Scientist: The target is the cation tolerance protein CutA from Candidatus Roizmanbacteria: MILIYITCQSVEQAKQIGRHLLEKRLCACVNIFDHMMPMYWWPPKEGKISEDSEVVLLIKTLEEKFDEIERQVKKLHTDSTPCIFSIKVDRVSKQYYEWIKGEIV

The starting antibody Fv is: VH: EVKLVESGGGLVQPGGSLKLSCATSGFRFNYYSMYWVRQNSEKRLEWVAFIDAIGSETFYADIVKGRFTISRDNAKNTLYLQMSRLKSEDTAMYYCTRSNKRHYTTPSDNVQFADWGQGTLVTVSA VL: DIQMTQTTSSLSASLGDRVTISCRASQDIDGDLNWYQQKPDGTVKLLIFYASFLHSGVPSRFSGSGSGTDYSLTISNLEQEDIATYFCQQSYSGPPTFGGGTKLEIL

Where does it sit?

Colleague: Its heavy chain meets target Tyr40, Trp42 and acidic Asp52, Glu54 and Asp79; its light chain meets helical Gln16, His20, Lys75 and Leu76. H: and L: mark antibody residues, target residues are unprefixed, and each chain is numbered sequentially. All structures and binding effects here are predicted, not measured. Each candidate modifies the template, the best design so far.

Scientist: What does H:Arg102Ile + H:Asn110Pro do?

Colleague: The arginine forms salt bridges with Asp52, Glu54 and Asp79; the asparagine hydrogen-bonds to Lys75's backbone. Computed binding goes down. Isoleucine keeps the backbone bonds to Thr78 and Ser80 but cannot pair with acids, and proline loses Lys75. Either loss could contribute.

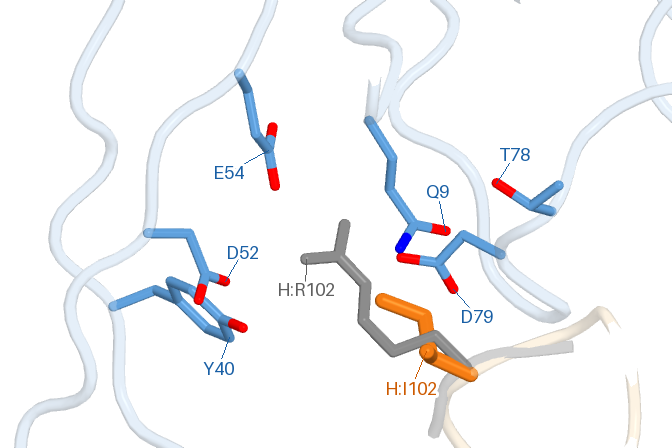
H:Arg102Ile near Asp52, Glu54 and Asp79, with the old side chain gray, the new orange and target residues blue. The close-ups each come from a single predicted structure, whose polar contacts are dashed; the discussion ignores those that don't recur across predictions.

Scientist: And H:Asn100Arg + H:Asn110Leu?

Colleague: H:Asn100 grazes Thr78, while H:Asn110 bonds to Lys75. Predicted binding is improved, making this the template. Arginine hydrogen-bonds to Leu76's backbone and leucine has no steady partner, so arginine's reach may be what helps.

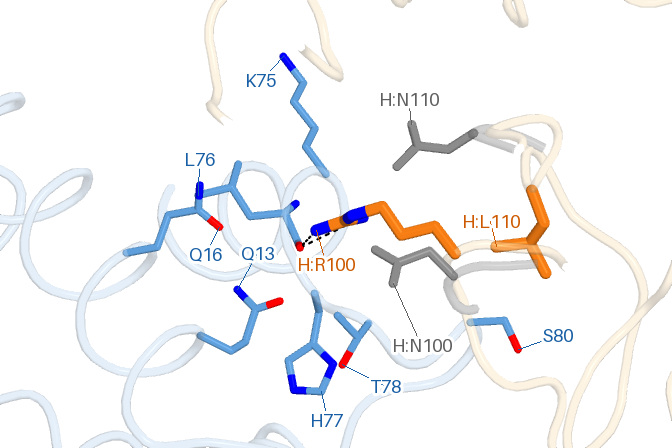
H:Asn100Arg + H:Asn110Leu near Lys75, Leu76 and Thr78.

Scientist: What about H:Ser56Arg + H:His103Phe + H:Tyr104Thr?

Colleague: In this template, serine has no stable contact, histidine brushes Trp42 and Ser80, and tyrosine lies against Trp42 and Asp79. Computed binding goes up, and all three carry forward. Phenylalanine now covers Trp42 and Asp79, threonine hydrogen-bonds to Ser80, and arginine stays unengaged. An aromatic ring followed by a small polar residue may fit this surface better.

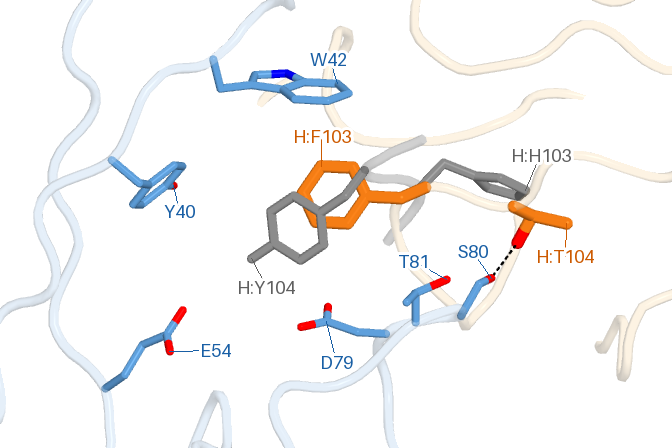
H:His103Phe + H:Tyr104Thr near Trp42, Asp79 and Ser80.

Scientist: How does H:Lys101Gln + H:Arg102His fare?

Colleague: Lysine bonds to the Lys74 and His77 backbones; arginine bridges the acids. The pair is predicted to weaken binding greatly. Glutamine loses Lys74, and histidine bonds to Gln9 but forms no salt bridges. Removing positive charge beside acids probably hurts.

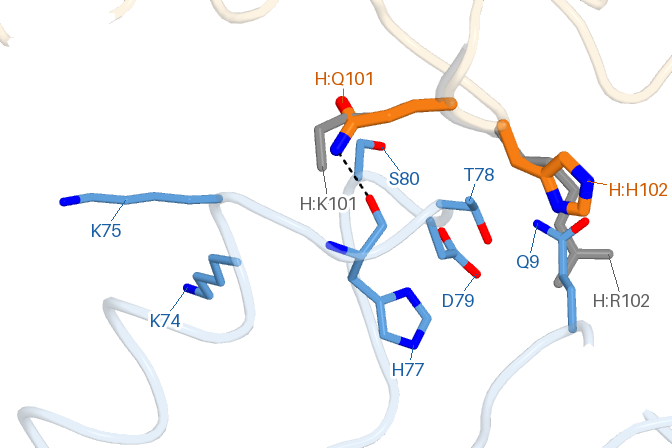
H:Lys101Gln + H:Arg102His near Gln9, Lys74 and Asp79.

Scientist: And H:Thr104Asn + H:Asp109Ser?

Colleague: Threonine bonds to Ser80, which aspartate only skims. Predicted binding is essentially unchanged, so the template stays. Asparagine keeps only the backbone bond and serine disengages; new salt bridges from L:Asp30 and L:Asp32 to Lys75 may compensate.

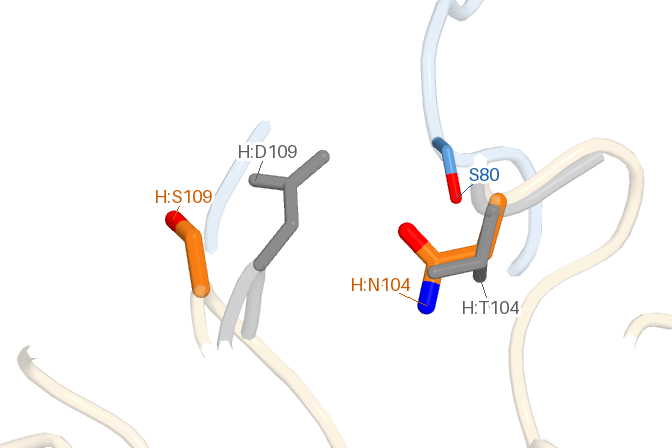
H:Thr104Asn + H:Asp109Ser near Ser80.

Scientist: What happens with H:Tyr32Gln + H:Arg100Lys + H:Phe103Tyr?

Colleague: Tyrosine grazes Gln9, arginine bonds to Leu76, and phenylalanine rests on Trp42 and Asp79. Computed binding goes down sharply. Glutamine finds no partner, lysine lies against Thr78 without the Leu76 bond, and the new tyrosine preserves the ring contacts. The lost bond is a plausible cause, but isn't isolated.

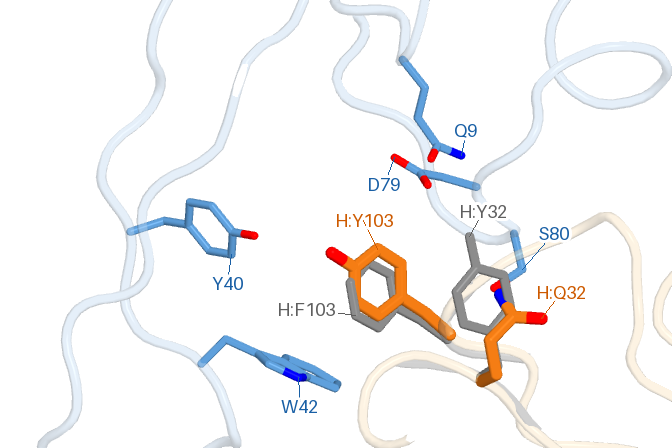
H:Tyr32Gln + H:Phe103Tyr near Gln9, Trp42 and Asp79.

Scientist: And H:Asn30Leu + H:Tyr31Ile?

Colleague: Asparagine's backbone bonds to Trp42; tyrosine bonds to Tyr40 and Ser50 and nestles against Tyr40 and Trp42. Predicted binding is reduced. Both replacements touch Trp42, and leucine reaches Pro43, but neither hydrogen-bonds. Nonpolar contact seems insufficient, even with H:Arg28 picking up Tyr40 and Ser50.

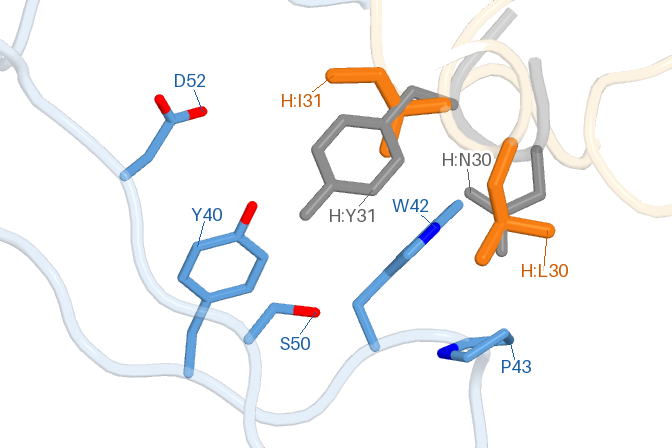
H:Asn30Leu + H:Tyr31Ile near Tyr40, Trp42 and Ser50.

Scientist: What about H:Tyr31Ile + L:Phe53Tyr?

Colleague: H:Tyr31 has those same partners, and L:Phe53 sits against His20 and Leu76. This candidate is predicted to impair binding severely. Isoleucine again keeps only Trp42, while L:Tyr53 adds Gln16 contact and a bond to His20. Losing H:Tyr31 probably matters, though the contacts don't explain the steeper fall.

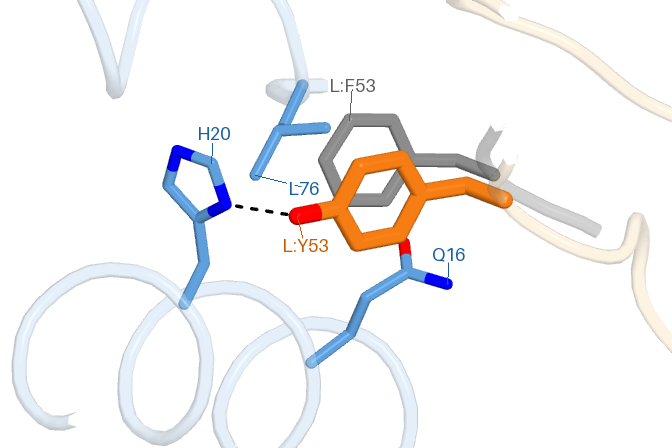
L:Phe53Tyr near Gln16, His20 and Leu76.

Scientist: And H:Ile54Arg + L:Tyr50Leu?

Colleague: Isoleucine touches Trp42 and Pro44; tyrosine lies along Lys75 and bonds to it. Computed binding stays about level, and neither mutation is kept. Arginine retains Pro44 and leucine contacts Lys75 and Leu76, suggesting the tyrosine's hydrogen bond is dispensable.

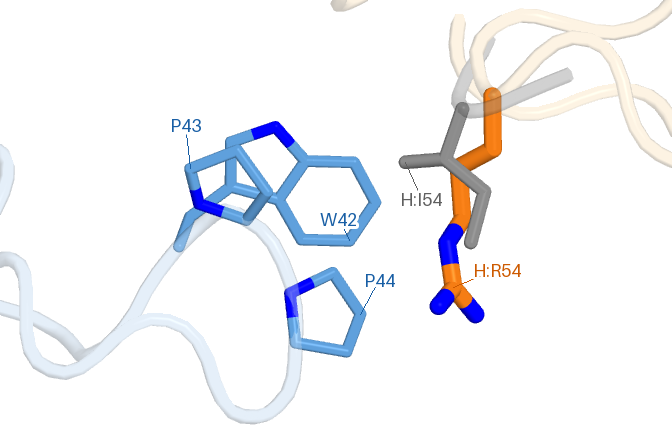
H:Ile54Arg near Trp42, Pro43 and Pro44.

Scientist: What does H:Leu110Trp + L:Leu54Asn do?

Colleague: H:Leu110 skims Lys74 and Lys75, and L:Leu54 skims Gln16. Predicted binding is roughly unchanged, so the template stands. Tryptophan finds no lasting contact and asparagine still only brushes Gln16, so both side chains appear peripheral.

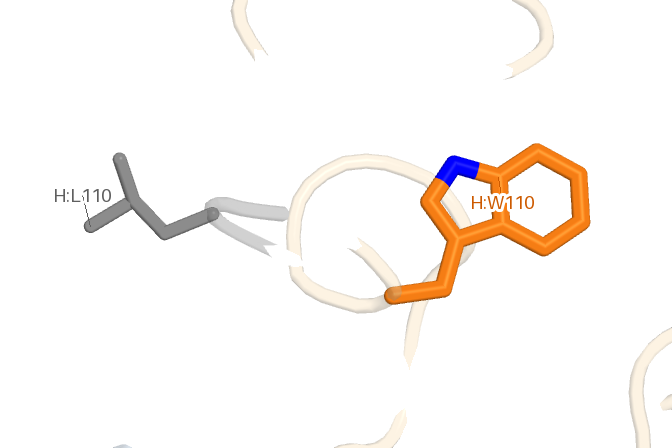
H:Leu110Trp, with the old binder overlaid on the new pose.

Scientist: And H:Arg102Asn + L:Phe53Ser?

Colleague: Arginine pairs with the acids; phenylalanine covers His20 and Leu76. The mutations are predicted to diminish binding greatly. Asparagine hydrogen-bonds to Asp79 and Ser80 without salt bridges, and serine hardly reaches Gln16 or Leu76. Lost charge and lost nonpolar surface may both count.

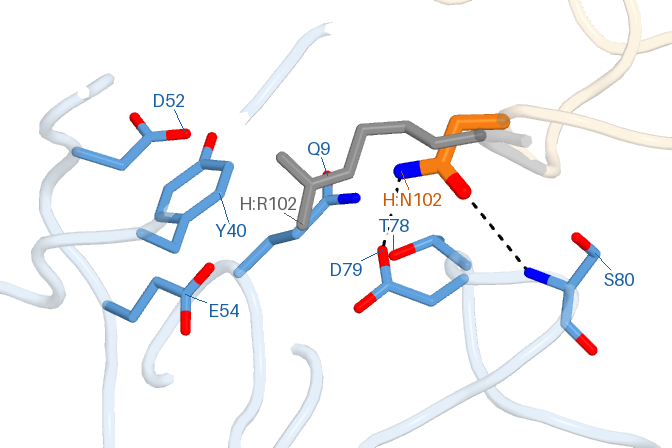
H:Arg102Asn near Asp52, Glu54, Asp79 and Ser80.

Scientist: How about H:Lys101Leu + H:Arg102Leu?

Colleague: Lysine bonds to the Lys74 and His77 backbones, beside arginine's salt bridges. Computed binding goes down steeply. Both leucines touch Thr78, and position 102 keeps its backbone bonds, but the charged groups' interactions vanish. Hydrophobic bulk apparently cannot replace them.

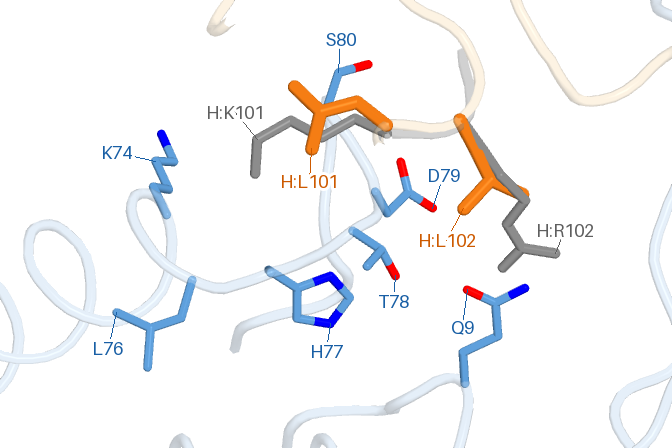
H:Lys101Leu + H:Arg102Leu near Lys74, His77, Thr78 and Asp79.

Scientist: And H:Thr105Leu + L:Tyr92His?

Colleague: Neither original residue contacts the target steadily. This candidate is predicted to strengthen binding and becomes the template. Leucine settles against Trp42, which H:Ile54 releases, while histidine stays unengaged and L:Asp30 gains a salt bridge to Arg71. Covering the tryptophan ring with leucine plausibly helps, though neither mutation is tested alone.

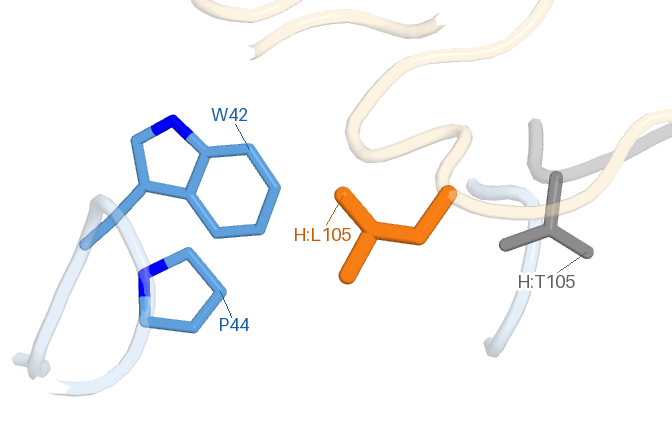
H:Thr105Leu near Trp42 and Pro44.

Scientist: What about H:Ile54Thr + L:Gly94Val?

Colleague: Isoleucine now rests on Pro43 and Pro44; glycine has no partner. Predicted binding is about the same, and neither carries forward. Threonine just grazes Pro44 and valine remains unengaged, suggesting those proline contacts contribute little.

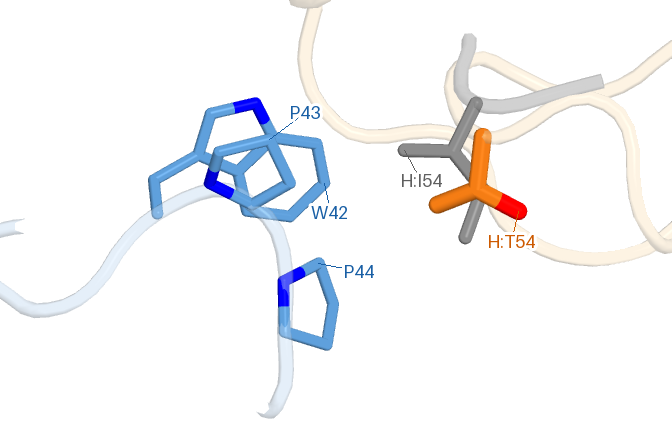
H:Ile54Thr near Trp42, Pro43 and Pro44.

Scientist: And H:Asn30Leu + H:Arg100Asn + L:Tyr50Pro?

Colleague: Asparagine bonds to Trp42, arginine bonds to Leu76, and tyrosine touches Lys75 and Leu76. Predicted binding is reduced. Leucine and proline preserve their positions' contacts, but H:Asn100 merely brushes Thr78. That again suggests arginine's bond to the target backbone matters.

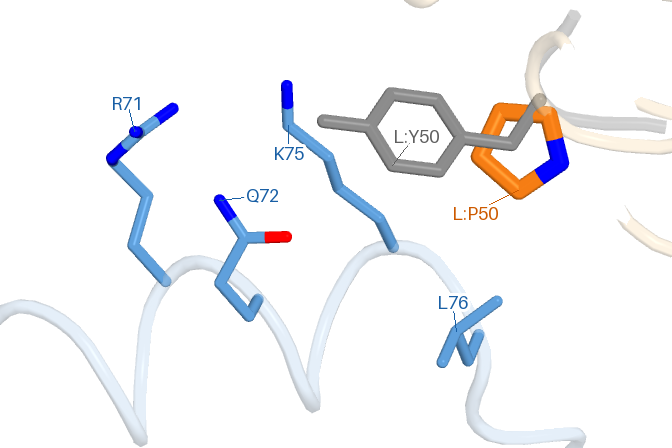
L:Tyr50Pro near Lys75 and Leu76.

Scientist: How does H:Ser99Asp + H:Asp109Pro fare?

Colleague: Serine lacks a steady partner; aspartate hydrogen-bonds to Ser80. Computed binding holds roughly steady, leaving the template in place. Neither replacement engages the target, so that bond seems expendable, perhaps because other residues also hold Ser80.

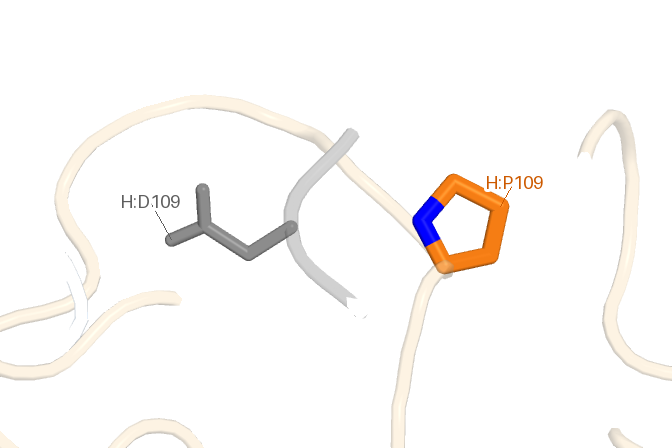
H:Asp109Pro, with the old binder overlaid on the new pose.

Scientist: And H:Arg102Lys + L:Asp32Ala?

Colleague: Arginine bridges Asp52, Glu54 and Asp79; aspartate pairs with Lys75. Predicted binding is greatly reduced. Lysine keeps the backbone bonds but, despite its charge, forms no salt bridges, and alanine loses Lys75. Arginine's broad guanidinium group probably spans the acids as lysine cannot, though the alanine may share responsibility.

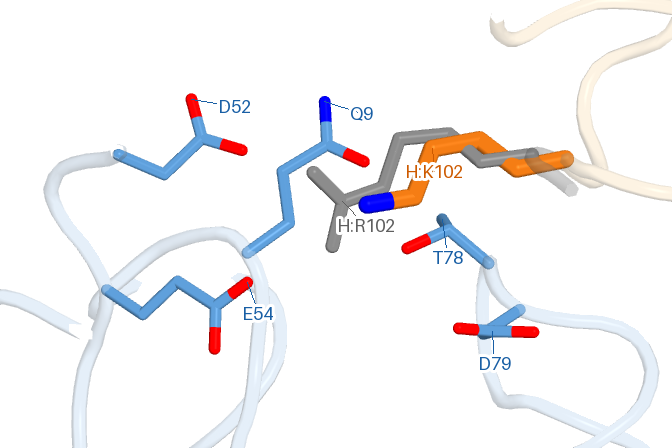
H:Arg102Lys near Asp52, Glu54 and Asp79.

Scientist: Which design comes out best?

Colleague: The one carrying H:Ser56Arg + H:Asn100Arg + H:His103Phe + H:Tyr104Thr + H:Thr105Leu + H:Asn110Leu + L:Tyr92His. Its predicted binding is greatly improved over the start, with a confidently modelled interface. Its sequence is: VH: EVKLVESGGGLVQPGGSLKLSCATSGFRFNYYSMYWVRQNSEKRLEWVAFIDAIGRETFYADIVKGRFTISRDNAKNTLYLQMSRLKSEDTAMYYCTRSRKRFTLTPSDLVQFADWGQGTLVTVSA VL: DIQMTQTTSSLSASLGDRVTISCRASQDIDGDLNWYQQKPDGTVKLLIFYASFLHSGVPSRFSGSGSGTDYSLTISNLEQEDIATYFCQQSHSGPPTFGGGTKLEIL

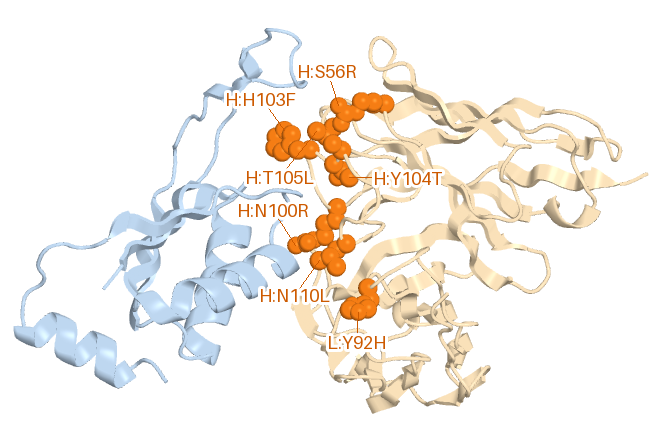
The final complex, with the target pale blue, the binder pale orange and side chains differing from the start as orange spheres.

Scientist: So what does this target want from a binder?

Colleague: The predictions favor a positively charged stretch in the third heavy-chain loop: H:Arg102 among Asp52, Glu54 and Asp79, with H:Arg100 and H:Lys101 bonding to the backbone around Lys74 to His77. Around Tyr40 and Trp42 they favor aromatic and nonpolar side chains, namely H:Tyr31, H:Phe103 and H:Leu105, with a small polar residue at H:104 for Ser80. On the light chain, they favor L:Phe53 against His20 and Leu76, and acids facing Arg71 and Lys75. H:54, H:109 and H:110 appear more tolerant.

Because mutations come in groups, individual roles remain inferences. Still, the predictions argue against replacing H:Arg102, even with lysine, shortening H:Arg100, or trading the hydrogen-bonding groups of H:Tyr31 and H:Lys101 for plain hydrocarbon.